Sequence swaps in a minibinder against mycothiol acetyltransferase

We begin with a 69-residue minibinder, modelled with its second and third helices and its tail lying against the target, mycothiol acetyltransferase.

Target sequence: MDLTIRVAEPAEYAVLGEIVAEAYLGDGLLDGPQDPYLVKLRAVEQRAAEAEVLVALDADGAVLGGVTYAAPGTPWRDIAGPDEAEFRMLAVARAGRGRGVGEALVRACVERARSTKGVRALVLSTQPGMLPAHRIYRRLGFLRTPERDWEPVPGLRLMTFRLPLEAVS

Starting binder: MTFEELFEKVLEEGDYPEPSKRFLRRNADFFREWARARGADPKGPEEFKRLFEEFLEFIRRNPPVFFLL

The binder's helix 2 runs past the target's loops around W150 and D78 and on to target P36. Helix 3 meets target V153 to G155, and the tail reaches toward target R88 and Q127. Every structure and outcome here comes from computational prediction rather than measurement. Each variant is made from the best design so far, which we call the template, and swaps are always in the binder.

1. We first try R26W in helix 2 with F66V in the tail, and the modelled interface deteriorates. In the template, R26 forms a salt bridge with target D78, and F66 rests on target Y37. Losing the charge or the ring could be responsible, but the variant cannot be placed reliably enough to show new contacts.

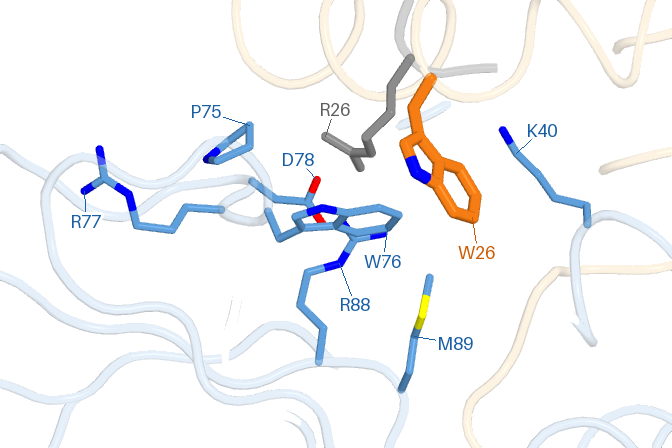
R26W near target W76, D78 and R88, with the old side chain gray, the new one orange and target residues blue. Here and below, any dashes link polar atoms that lie close in one sampled model; a bond that most other predictions lack is treated as absent in the text.

2. With P63Y and F67T, both in the tail, the modelled interface holds about level. T67 gives up the phenylalanine's backbone hydrogen bond to target R88 and its packing against target Q127, P152, L156 and L158. Y63 now covers that same patch, so one ring may be standing in for the other. We keep the template.

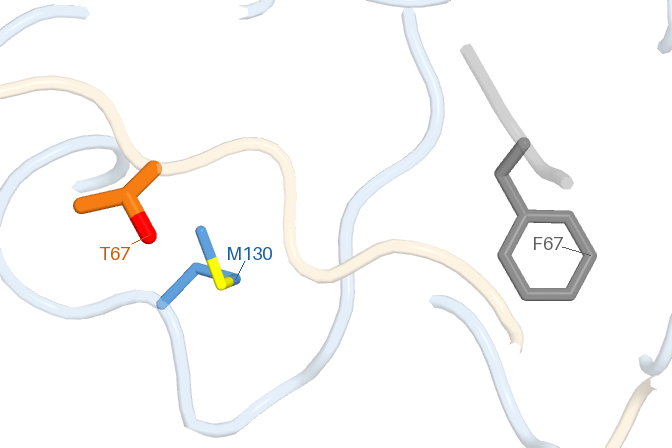
F67T near target M130, with the old binder laid onto the new pose.

3. Next come R38Y in helix 2 and I59F in helix 3, and the modelled interface deteriorates. R38 has no consistent partner on the target, while I59 leans on target V153. Phenylalanine may be too bulky there, though the variant's placement is too uncertain to tell.

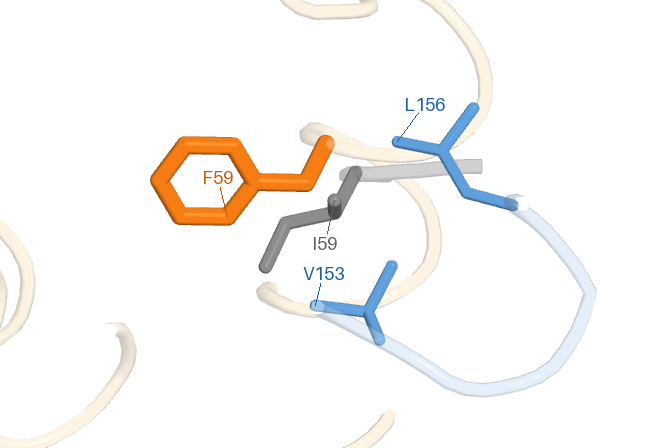
I59F beside target V153 and L156.

4. Now we put P19L and E33A into helix 2, and the modelled interface improves. Leucine keeps the proline's contact with target W150, and alanine settles against target P36, which the glutamate only grazed. Both newcomers are nonpolar and comfortable in a helix, which plausibly suits these ring surfaces. We cannot divide the credit, and both enter the template.

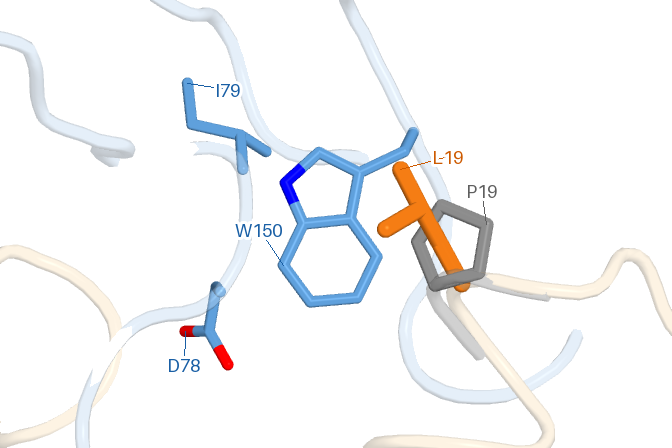
P19L beside target D78, I79 and W150.

5. S20W is tested alone, and the modelled interface deteriorates sharply. This helix 2 serine hydrogen-bonds to the backbone of target E151. Tryptophan removes the hydroxyl and probably cannot fit so near the target's main chain; no dependable pose emerges.

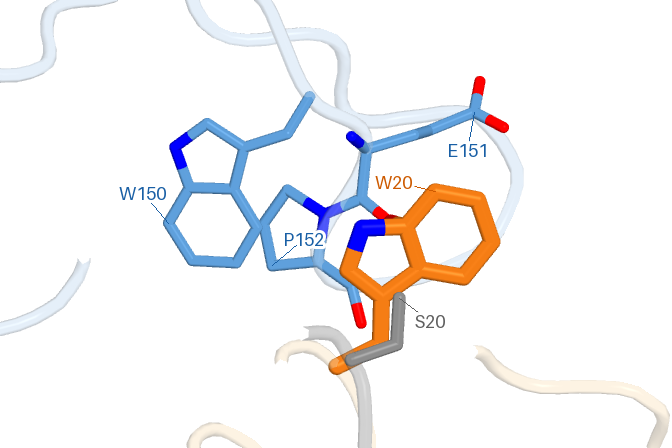
S20W beside target W150, E151 and P152.

6. Combining L19P with N27M in helix 2 brings a large deterioration in the modelled interface. Proline still touches target W150, but methionine loses the asparagine's hydrogen bond to target K40. The binder shifts, and its F30 leaves target P36 and K40. The lost bond and proline's constraint on the helix may both contribute.

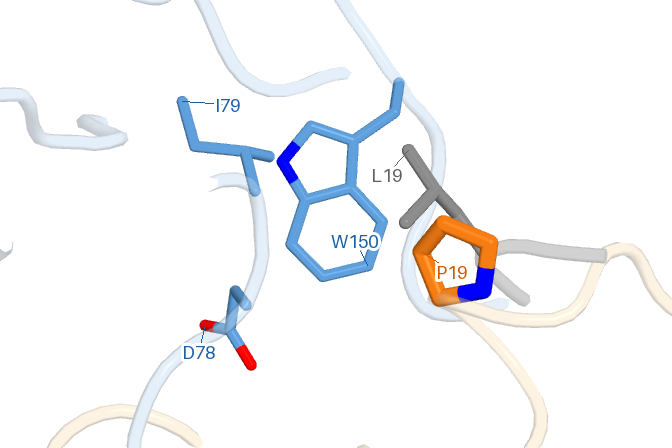
L19P next to target D78, I79 and W150.

7. Staying in helix 2, we try L24R and R26I, and the modelled interface deteriorates markedly. The template's L24 only brushes target P152 and V153, while its R26 bonds to target D78 and the backbone of R77. Isoleucine's side chain can make neither bond. That is a possible cause, but we have no trustworthy pose to check.

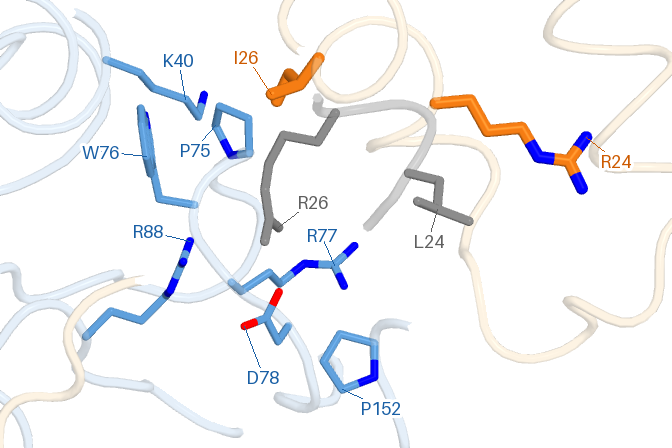
R26I and L24R near target R77, D78 and P152, with the variant laid onto the earlier design's pose.

8. When L24Q in helix 2 joins L68Y in the tail, the modelled interface deteriorates steeply. Yet glutamine gains a hydrogen bond to the backbone of target P152, and tyrosine extends the leucine's contact with target Q127 to P152, L156 and L158. The contacts do not explain this result.

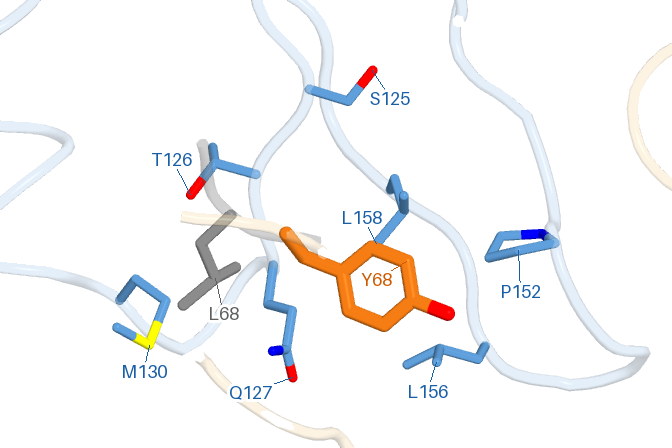
L68Y among target Q127, P152, L156 and L158.

9. R22D and F30D put acids into helix 2, and the modelled interface deteriorates. D22 loses the arginine's hydrogen bond to the backbone of target D78. D30 trades packing on target P36 and K40 for a salt bridge with that lysine, and a charge pair may be poor payment for a ring's broad contact.

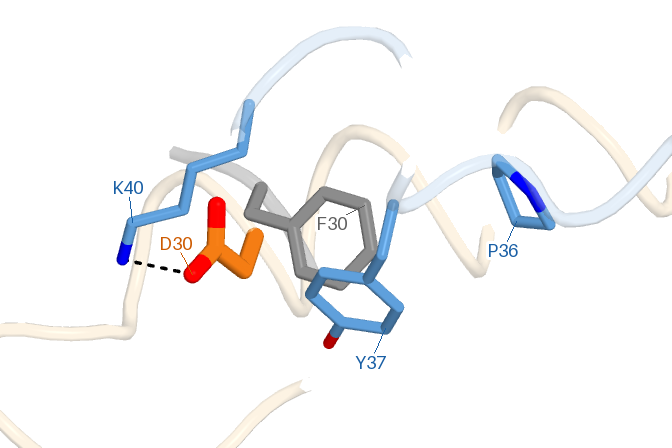
F30D beside target P36, Y37 and K40.

10. With the single tail swap P64Q, the modelled interface improves. Proline rested on target L156, whereas glutamine merely skims target A23, Y24 and Q127. Elsewhere, binder R26 gains packing on target R88, and binder F67 on target P152. The benefit may therefore be indirect, with a freer backbone letting the binder settle. Q64 joins the template.

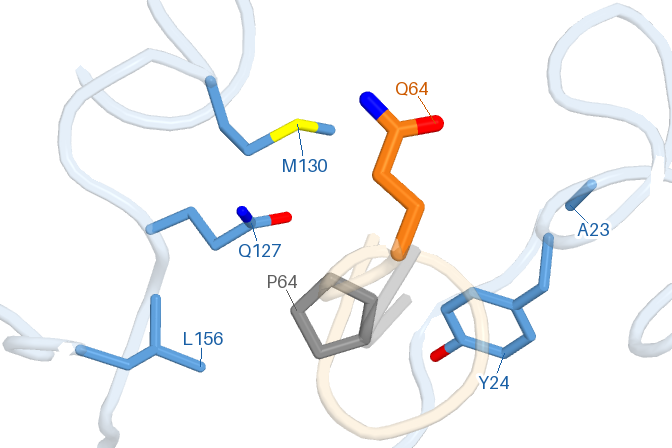
P64Q among target A23, Y24, Q127 and L156.

11. We pair F23M in helix 2 with I59F in helix 3, and the modelled interface deteriorates greatly. F23 spans target W150, P152 and V153, of which methionine keeps only P152. F59 still meets target V153, but the binder moves. Lost aromatic coverage, added bulk at 59, or both could be the cause.

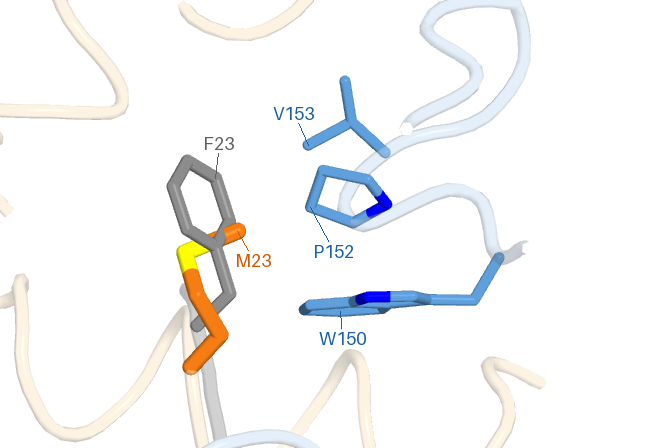
F23M beside target W150, P152 and V153.

12. Take R26K in helix 2 with L68A in the tail: the modelled interface deteriorates. Lysine preserves the bonds to target R77 and D78 but loses arginine's packing on target W76 and R88, suggesting that charge alone is not enough. Alanine exchanges light contact with target Y24 and L90 for packing on M89, and may share the blame.

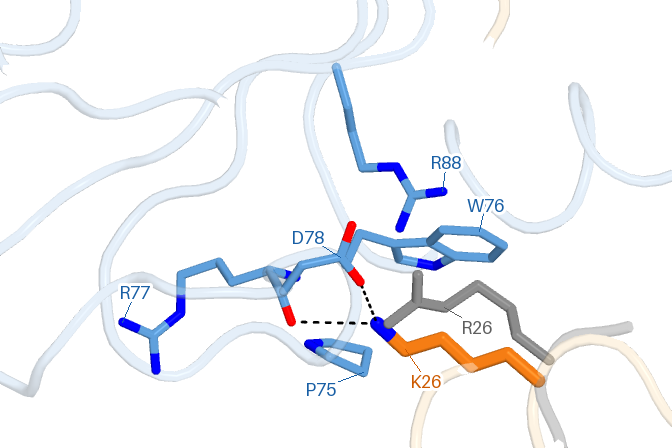
R26K among target W76, R77, D78 and R88.

13. With I59V in helix 3 and L69N at the tail's tip, the modelled interface improves. Valine retains contact with target V153. Where L69 simply lay against target L90, asparagine hydrogen-bonds to the backbone of target F87, M89, L90 and S125, and its own backbone bonds to target T126 and Y137. An amide both donates and accepts hydrogen bonds, which plausibly suits this site, although neither swap is tested alone. Both carry forward.

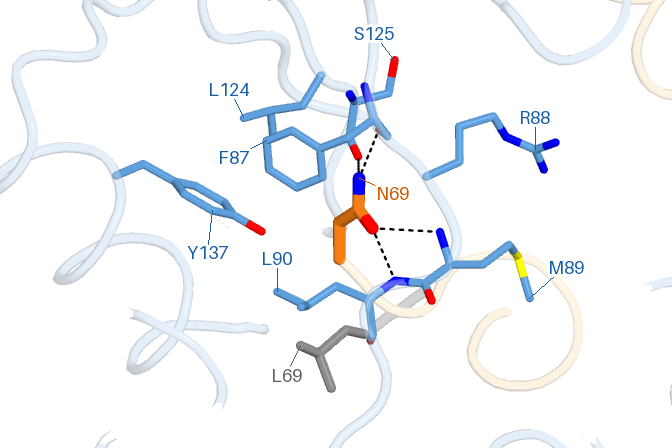
L69N among target F87, M89, L90, S125 and Y137.

14. L19K in helix 2 arrives with R60I in helix 3, and the modelled interface deteriorates severely. Lysine keeps the leucine's contacts with target I79 and W150 but loses D78. Isoleucine stays against target G155 but cannot supply arginine's hydrogen bond to the backbone of target P154. Either loss could matter.

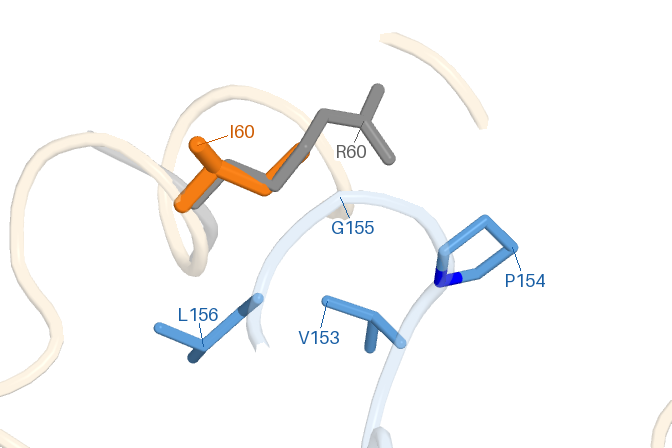
R60I beside target V153, P154 and G155.

15. After L19Q in helix 2 and Q64L in the tail, we see the modelled interface deteriorate by a wide margin. Q19 holds on to target W150 but lets go of D78 and I79, while L64 firms up a glancing contact with target Y24. A polar side chain at 19 may cover its patch poorly, though we cannot separate the swaps.

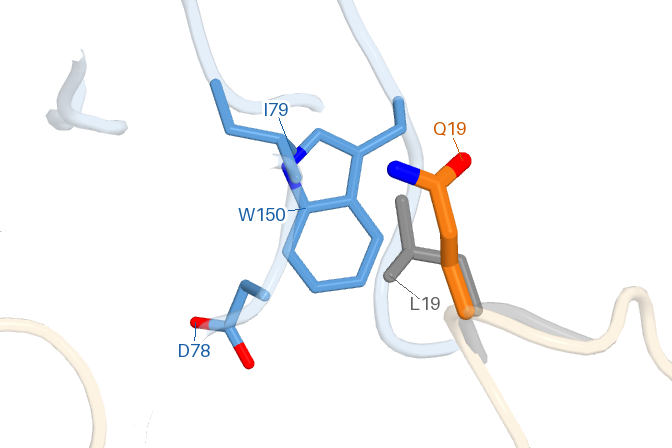
L19Q near target D78, I79 and W150.

16. R22Y, alone in helix 2, leaves the modelled interface essentially unchanged. Arginine bonds to the backbone of target D78 but sits near the like charge of target R77; tyrosine bonds to the backbone of R77 instead. The exchange seems roughly even, and the template stays.

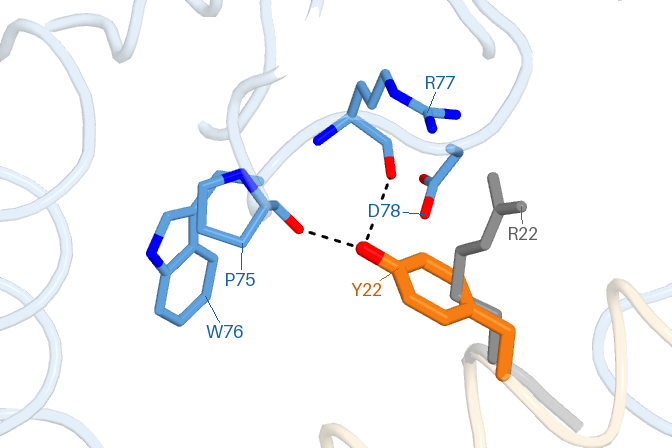
R22Y beside target W76, R77 and D78.

The best design is therefore variant 13, carrying P19L, E33A, I59V, P64Q and L69N. Its interface is confidently predicted and far improved over the start.

Final binder: MTFEELFEKVLEEGDYPELSKRFLRRNADFFRAWARARGADPKGPEEFKRLFEEFLEFVRRNPQVFFLN

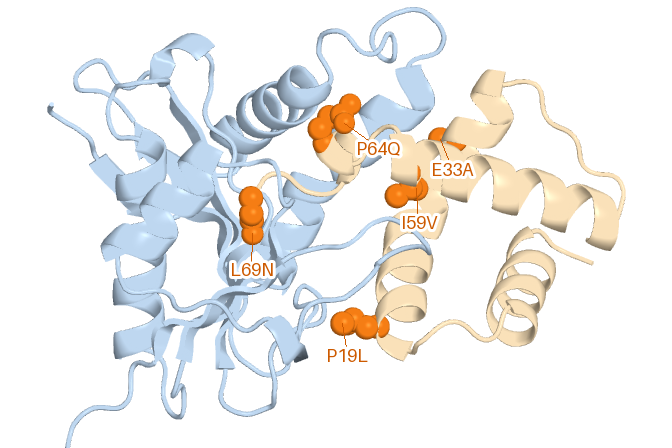
The final complex, with the target pale blue, the binder pale orange and side chains that differ from the start as orange spheres.

So what does this target want? Along its W150 to P154 loop, the predictions favor a binder with leucine at 19, an aromatic ring at 23 and a modest aliphatic side chain at 59, with S20 and R60 bonding to the target's backbone. They favor arginine at 26 for both charge and packing around target D78, and nonpolar F30 and A33 against target P36. In the tail, they favor glutamine at 64, a ring against target L156 and L158, and asparagine at 69 to meet the target's backbone. Binder position 22 accepts arginine or tyrosine.

The predictions argue against great bulk at binder position 20 and, less directly, against phenylalanine at 59, polar residues at 19 or 24, and acids at 22 and 30 together. Most of these preferences come from paired swaps, so they remain inferences, and an added contact does not by itself mean a better modelled interface.